Scientist: A tryptophan flanked by aspartates stands out in the loops of this site, on a DUF3828 domain-containing protein from Acidobacteriota.

The target sequence is: MFSIKNITKRVALIAAFAFLIFTNANYAQTSSAPEKAANDFYKWYLHELNKDKFPVDDAKPQLLKMISKRLGKWVYSKAYREYGADYFIDAQDWDKNWESGIKISKAAVKGNTATLKVTLISPGEDFGNHTLNVKLVKETGKWKIDRIKGENN

The starting design, a 72-residue minibinder, is: MEDLREKLRIAAASGDPELFTERVEEFLEAGAESDPLDPMQRLHIRMRLRRAADDPEELERLLAKIDRIYAQ

Predicted complex (target, then binder):
Amino acid sequence: MFSIKNITKRVALIAAFAFLIFTNANYAQTSSAPEKAANDFYKWYLHELNKDKFPVDDAKPQLLKMISKRLGKWVYSKAYREYGADYFIDAQDWDKNWESGIKISKAAVKGNTATLKVTLISPGEDFGNHTLNVKLVKETGKWKIDRIKGENN
Amino acid sequence: MEDLREKLRIAAASGDPELFTERVEEFLEAGAESDPLDPMQRLHIRMRLRRAADDPEELERLLAKIDRIYAQ
């Protein structure tokens, strides 16, 4: 026969344990989700741009780790050298404030593919929220950027 | 090229973004004639120069960097 004090202790422990499980589950899902892969890519990519580094020329090993094999082959082809824009941001210029203004939509996941939107926000005088439709593929257990298309293209 | 750099500086100092854009394109076109960079390198230089329009120290830093590239 349980006393009221024992029931109260069990409820408090369950609530604390549920809180820890809930926070851990959210962290783990975020860490392994395609949304996190897209966020990590654009935070890194835009950080490099803000340091006057263009990853295709200045950070090839890291870029290749974060993009699919298919995309990596094209990005290091002659065709890309004549593309006329930065493929990853679908633009001929960037806004320094985009690095701190990345917004990732929830992904639509289907097997080893995922699609989501990346919105690059500039709250200052620099114009233009810039929205990208991003496809990711899972390769060797990791989500990789595979295709990018500007919403207005 | 030094004449084109001076035109860039004058356009930046004028505060006229349309004029500065014209001078950037003139600068890039002249560079393509004498020692052409590939189109991606030219894009990257254009992106840097456009962001330096209102920052004279950054403009001079970029012009010096570009000079080292063309001198190679």

How do they meet?

Colleague: Mostly through the binder's third helix, which lies against target Phe54, Trp94 and the stretch around Arg81, with the preceding loop and fourth helix alongside. All structures here are modelled, and every effect on binding is computed from those models rather than measured.

Scientist: The first round is p.Arg48Pro, in the binder's third helix. What happens?

Colleague: Predicted affinity falls sharply. Arg48 hydrogen-bonds to the backbone of target Asp52 and rests against Phe54, whereas the proline variant has no reliable placement. Proline cannot reach as far and lacks the backbone NH that helices rely on, so it may also distort the binding helix.

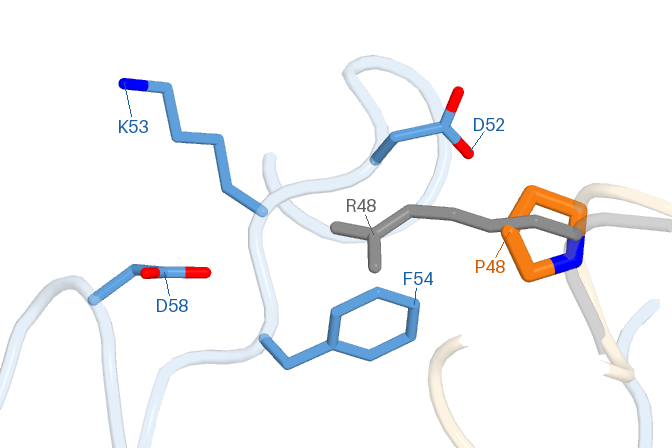
Binder change p.Arg48Pro is shown with the old side chain gray, the new one orange, and target Asp52, Lys53, Phe54 and Asp58 blue. Here and below, any dashes link polar atoms that lie close in one sampled model; the text counts only contacts that most of the models share.

Scientist: What about p.Asp38Gly, in the loop before that helix?

Colleague: It underperforms the starting design by a wide margin in silico. Asp38 forms a salt bridge with target Arg81, and with glycine no convincing complex emerges. Losing the negative charge is a likely cause, perhaps compounded by a floppier loop.

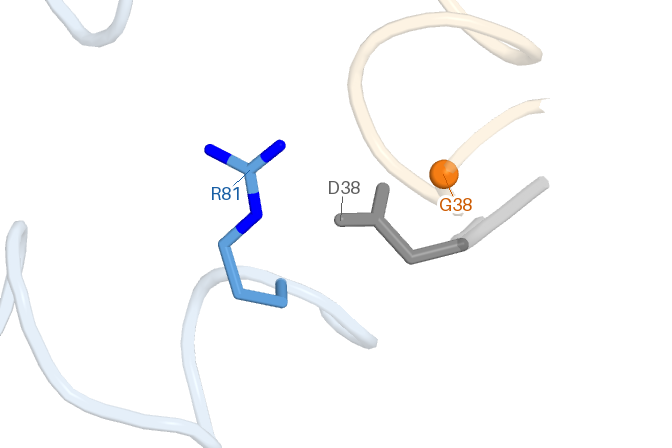
The p.Asp38Gly variant is laid onto the earlier design's pose, beside target Arg81.

Scientist: And p.Leu49Ala, in the third helix?

Colleague: That is predicted to strengthen binding, and it is carried forward. Neither leucine nor alanine keeps a steady contact with the target here. Nearby, binder Arg50 gains a hydrogen bond to the backbone of target Gln92, while binder Arg48 loses its bond to the backbone of target Asp52. The helix may settle differently, but the contacts don't explain why this exchange helps.

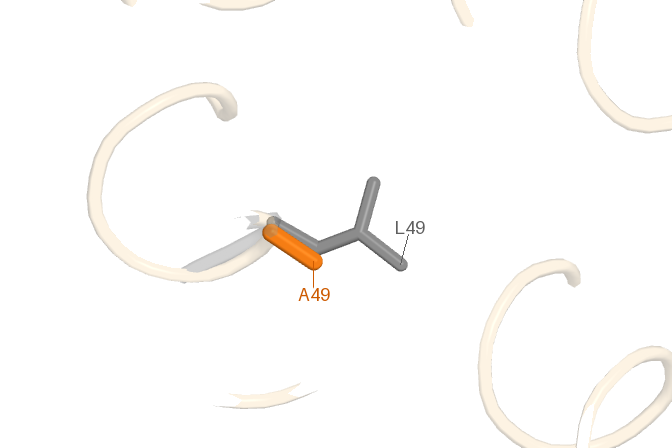
Binder change p.Leu49Ala appears with no target residue close enough to draw.

Scientist: How does p.Lys65Trp, in the fourth helix, compare with the best design so far?

Colleague: Predicted affinity is essentially unchanged, so lysine stays. It only grazes target Asp58, and tryptophan finds no lasting partner. A large aromatic ring apparently has little to offer at this edge of the interface.

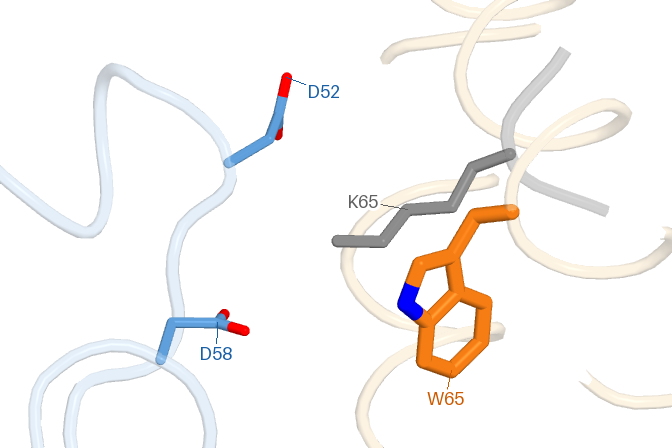
Binder change p.Lys65Trp is shown with target Asp52 and Asp58.

Scientist: Back in the third helix, what does p.Arg51Val do?

Colleague: It is expected to hurt. Arg51 forms a salt bridge with target Asp52, hydrogen-bonds to the backbone of the target's own Leu49, and leans on Trp94. Valine still touches Trp94 and also meets target Lys96, but its side chain makes no polar bonds. Nonpolar contact seems a poor substitute in this acidic patch.

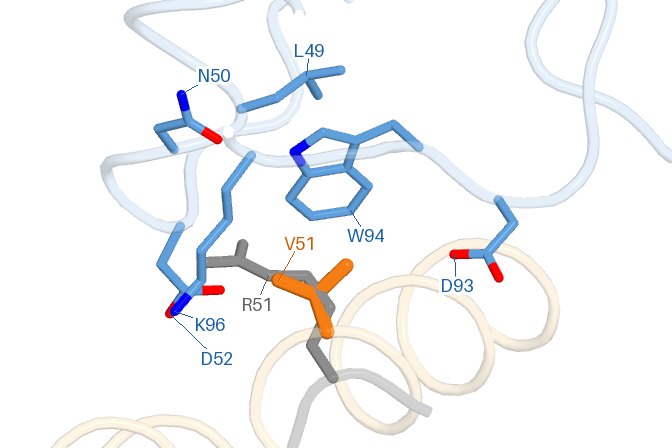
Binder change p.Arg51Val is drawn with target residues including Leu49, Asp52, Trp94 and Lys96.

Scientist: What comes of p.Asp38Trp in the loop?

Colleague: Binding is predicted to weaken greatly. Aspartate both nestles against target Arg81 and pairs with its charge, while the tryptophan variant cannot be placed with confidence. Aromatic rings can stack on arginine, but this bulky one apparently cannot replace a small anion here.

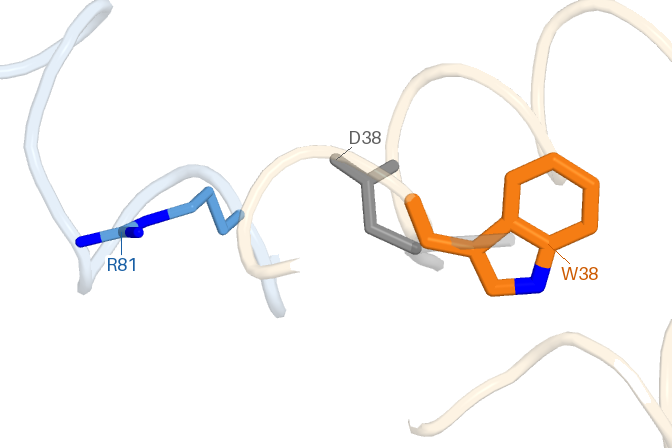
Binder change p.Asp38Trp appears beside target Arg81.

Scientist: And p.Arg50Tyr, in the third helix?

Colleague: Predicted affinity falls steeply. Arg50 donates a hydrogen bond to the backbone of target Gln92, and with tyrosine the binding arrangement becomes uncertain. A rigid, neutral ring probably suits that backbone and the adjacent acidic Asp93 less well than a flexible, positive side chain.

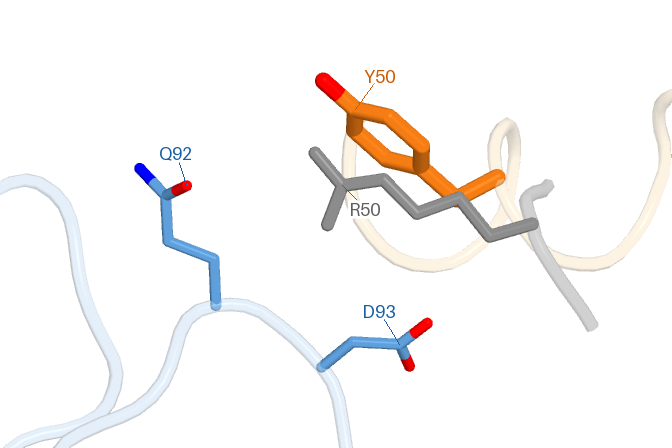
Binder change p.Arg50Tyr is shown with target Gln92 and Asp93.

Scientist: How does p.His44Asp fare, earlier in the same helix?

Colleague: It underperforms badly in silico. Histidine lies against target Phe54, but the variant yields no dependable complex. Aspartate offers little surface to an aromatic ring, and its charge may be unwelcome near target Asp57.

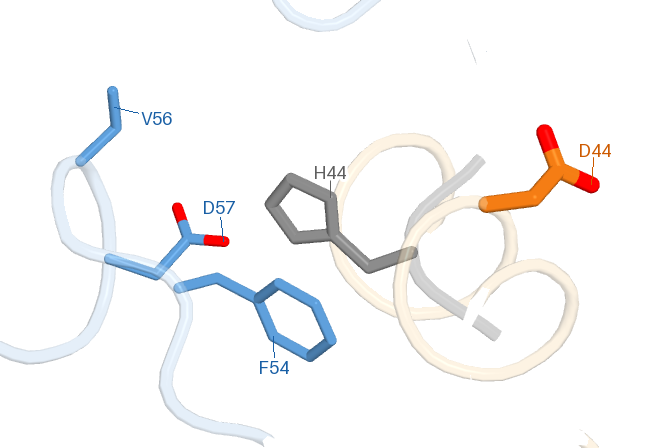
Binder change p.His44Asp is drawn with target Phe54, Val56 and Asp57.

Scientist: What about p.Met40Ala, near the start of that helix?

Colleague: That is expected to hurt a great deal. Met40 fits against target Tyr80 and Arg81, and its backbone hydrogen-bonds to that of Arg81. Alanine could in principle keep the backbone bond, yet the variant finds no settled position. This suggests that the spot needs a longer side chain.

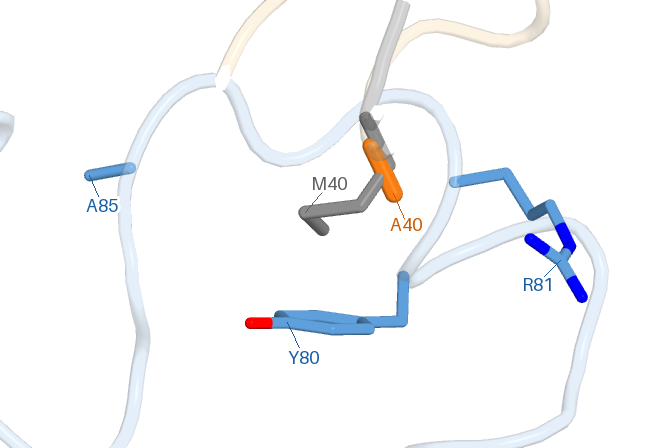
Binder change p.Met40Ala appears with target Tyr80, Arg81 and Ala85.

Scientist: And p.Leu43Pro, a helical turn further along?

Colleague: Predicted affinity falls a long way. Leucine sits against target Ala85 and Gln92, while the proline variant has no trustworthy bound structure. Lost packing and a disrupted helix are both plausible, and this round cannot separate them.

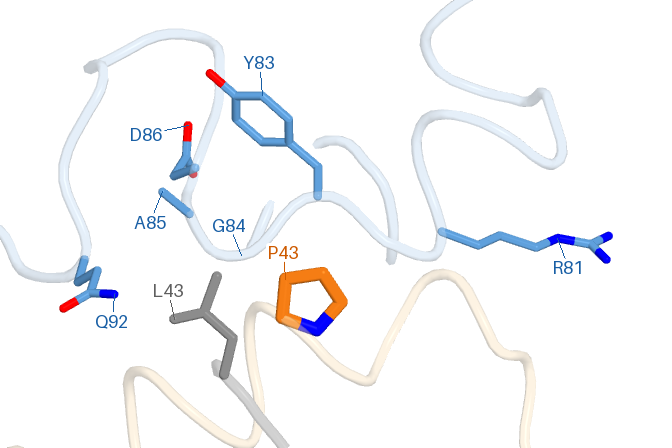
Binder change p.Leu43Pro is shown among target residues including Ala85, Asp86 and Gln92.

Scientist: What does p.His44Leu do?

Colleague: It is predicted to weaken binding severely. Where histidine meets target Phe54, leucine gives no convincing fit at all. Leucine often pairs well with phenylalanine, so hydrophobicity alone seems insufficient here, and shape may matter.

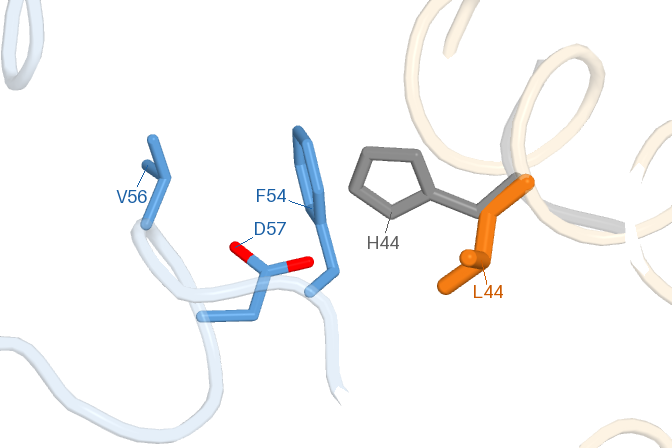
Binder change p.His44Leu appears with target Phe54, Val56 and Asp57.

Scientist: How about p.Arg51Leu?

Colleague: In silico, it greatly underperforms the best design so far. Like valine, leucine touches target Trp94 and Lys96 but gives up arginine's bonds to target Asp52 and Leu49. Binder Arg48 also shifts from target Phe54 to Trp94 and the Leu49 backbone, and binder Glu58 no longer sits near target Asp52. That rearrangement might explain why leucine costs more than valine.

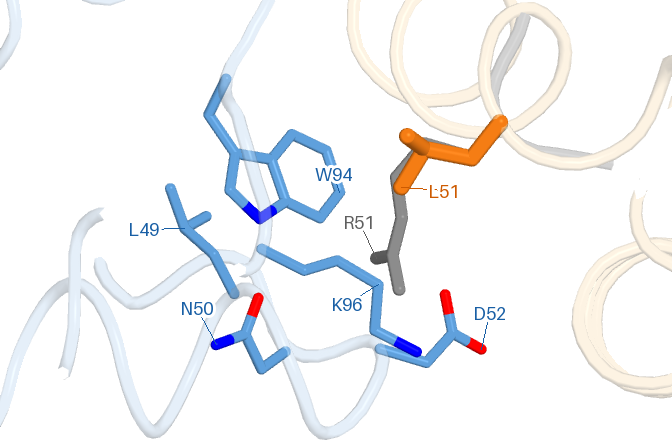
Binder change p.Arg51Leu is drawn with target residues including Leu49, Asp52, Trp94 and Lys96.

Scientist: What is the outcome of p.Asp38Glu?

Colleague: Predicted affinity falls. Glutamate keeps both the packing and the salt bridge with target Arg81. Elsewhere, binder Met40 gains contact with target Tyr83, Gly84 and Ala85, but binder Arg51 loses its salt bridge to target Asp52. The extra methylene may nudge the whole binder, which would make length important as well as charge.

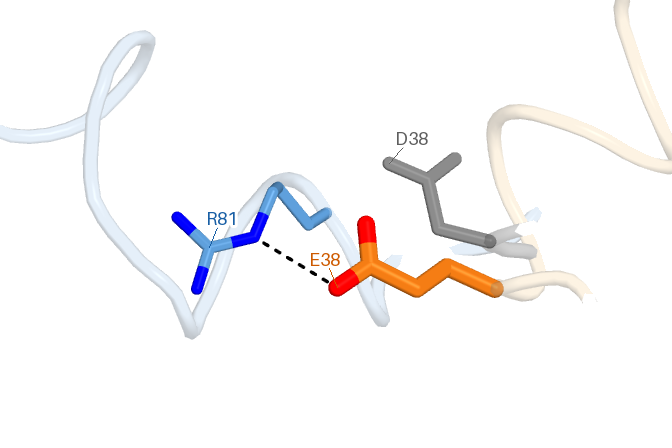
Binder change p.Asp38Glu is shown beside target Arg81.

Scientist: And p.Glu58Arg, in the fourth helix?

Colleague: It outperforms the best design so far in silico and is kept alongside p.Leu49Ala. Glutamate holds a negative charge near target Asp52. Arginine instead forms a salt bridge there and hydrogen-bonds to the backbone of target Asn50. Binder Arg51, meanwhile, trades its salt bridge with Asp52 for one with target Asp93 and bonds to the Trp94 backbone. The gain plausibly comes from turning repulsion into attraction and letting each arginine serve a different aspartate.

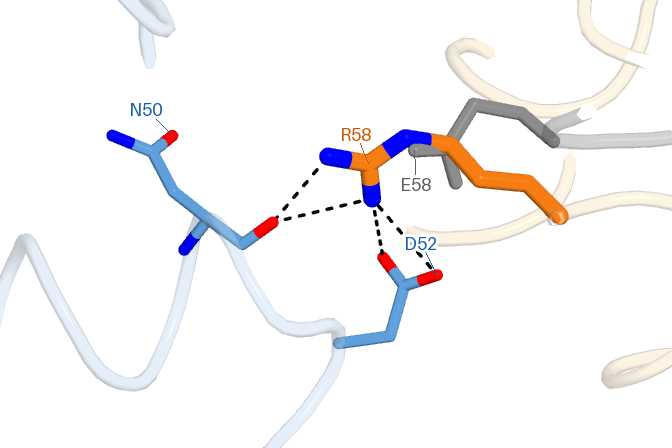
Binder change p.Glu58Arg appears with target Asn50 and Asp52.

Scientist: What follows from p.Met47Ile, in the middle of the third helix?

Colleague: Binding is predicted to weaken. Methionine spans target Phe54, Gln92, Asp93 and Trp94, and isoleucine reaches all but Gln92. Binder Arg50 also loses its hold on target Gln92 and Asp93. Binder Arg48 swaps packing against target Asp52 for a bond to its backbone and gains a salt bridge with target Asp58, evidently without compensating. A flexible, unbranched chain probably follows this surface better.

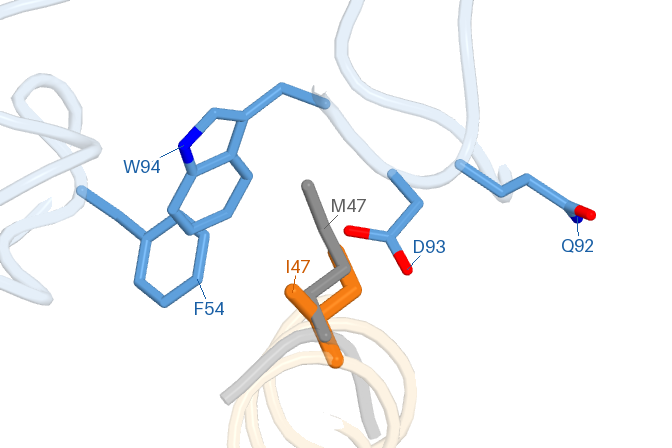
Binder change p.Met47Ile is drawn with target Phe54, Gln92, Asp93 and Trp94.

Scientist: And p.Pro39Leu, where that helix begins?

Colleague: Predicted affinity holds about level, and proline stays. Proline rests on target Arg81 and Glu82. Leucine touches Glu82 and Gly84 and makes a backbone hydrogen bond with Arg81, while binder Met40 gains contact with target Tyr83, Gly84 and Ala85. Why these additions bring no benefit is unclear from the contacts.

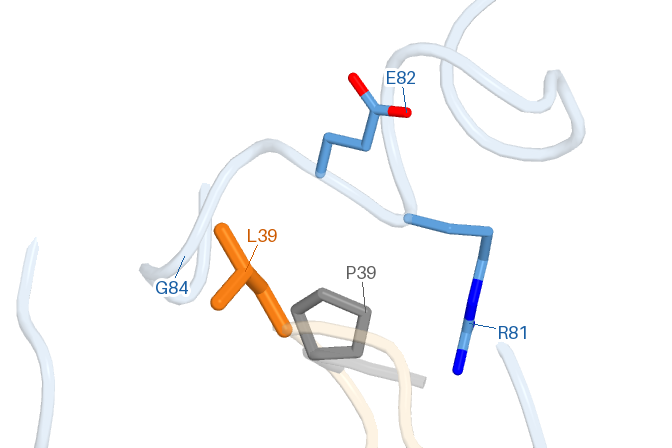
Binder change p.Pro39Leu is shown with target Arg81, Glu82 and Gly84.

Scientist: How does p.His44Val turn out?

Colleague: It is expected to make little difference, so histidine is retained. In the best design so far, His44 touches target Phe54 and also hydrogen-bonds to Asp57. Valine keeps only the Phe54 contact, suggesting that the bond is dispensable. Its compact shape may fit where leucine's doesn't, but the leucine and aspartate rounds precede p.Glu58Arg, so the comparison is imperfect.

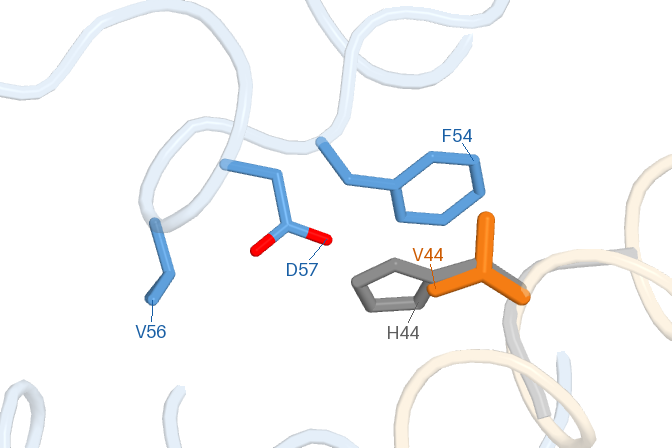
Binder change p.His44Val is drawn with target Phe54, Val56 and Asp57.

Scientist: What about p.Met40Gln?

Colleague: Predicted affinity rises, and the change is carried forward. Glutamine preserves methionine's packing against target Tyr80 and Arg81 and the backbone bond with Arg81. It adds hydrogen bonds to the backbone of target Tyr83 and Ala85. With similar reach, it seems to fill the space that alanine leaves empty, while its amide satisfies polar groups in the target loop.

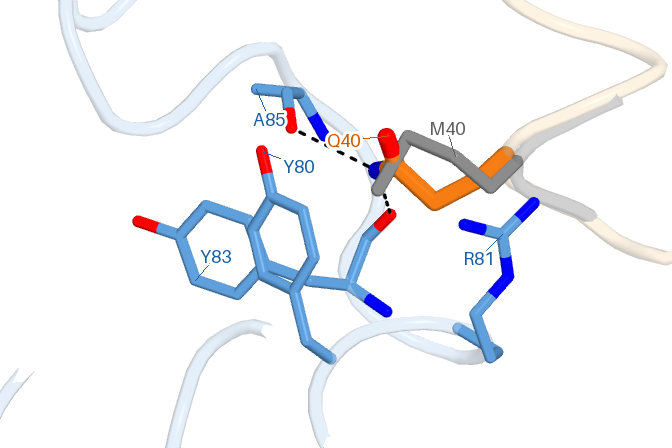
Binder change p.Met40Gln appears with target Tyr80, Arg81, Tyr83 and Ala85.

Scientist: And p.Asp38Arg?

Colleague: It underperforms heavily in silico, so aspartate remains. The salt bridge with target Arg81 gives way to positive charges sitting close together, which presumably repel. Taken with glycine, tryptophan and glutamate, this points to a need for a short, acidic side chain.

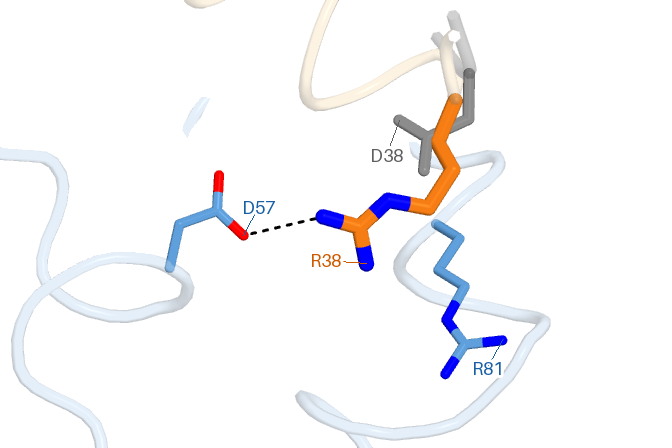
Binder change p.Asp38Arg is shown with target Asp57 and Arg81.

Scientist: Which design is best overall?

Colleague: The one carrying p.Leu49Ala + p.Glu58Arg + p.Met40Gln. It far outperforms the start in silico, and its interface is modelled with confidence.

Its sequence is: MEDLREKLRIAAASGDPELFTERVEEFLEAGAESDPLDPQQRLHIRMRARRAADDPERLERLLAKIDRIYAQ

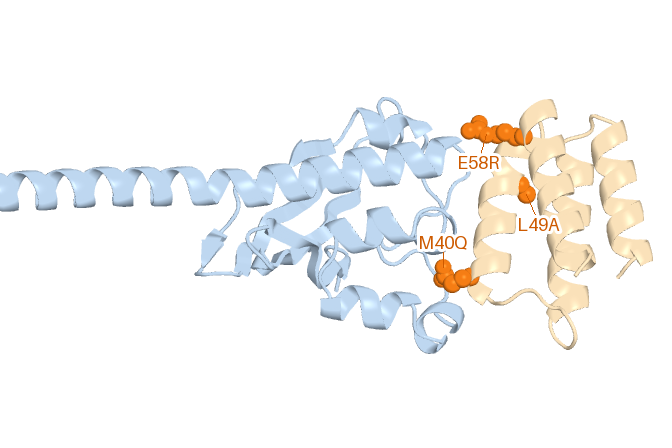
The whole final complex shows the target in pale blue and the binder in pale orange, with side chains that differ from the start as orange spheres.

Scientist: So what does this target want from a binder?

Colleague: The predictions favor matching charge locally. Target Arg81 calls for aspartate at binder position 38. The acidic loops call for arginines, with binder Arg50 and Arg51 facing target Asp93, and binder Arg58 and Arg61 facing target Asp52, although Arg61 is never varied.

Between these patches, they favor an intact helix with Leu43 against target Ala85 and Gln92, flexible Met47 spanning target Phe54 and Trp94, and Arg48 beside Phe54. Binder position 44 accepts histidine or valine. Position 40 does best with glutamine, long enough to pack and polar enough to bond to the target backbone, while alanine is preferred to leucine at position 49. Positions 39 and 65 tolerate the changes tried.

The predictions argue against proline within the binding helix, like charges facing each other, and trading the arginines at binder positions 50 and 51 for hydrophobic or aromatic side chains. They also discourage alanine at 40, aspartate or leucine at 44, and even conservative swaps that alter reach at 38 or 47.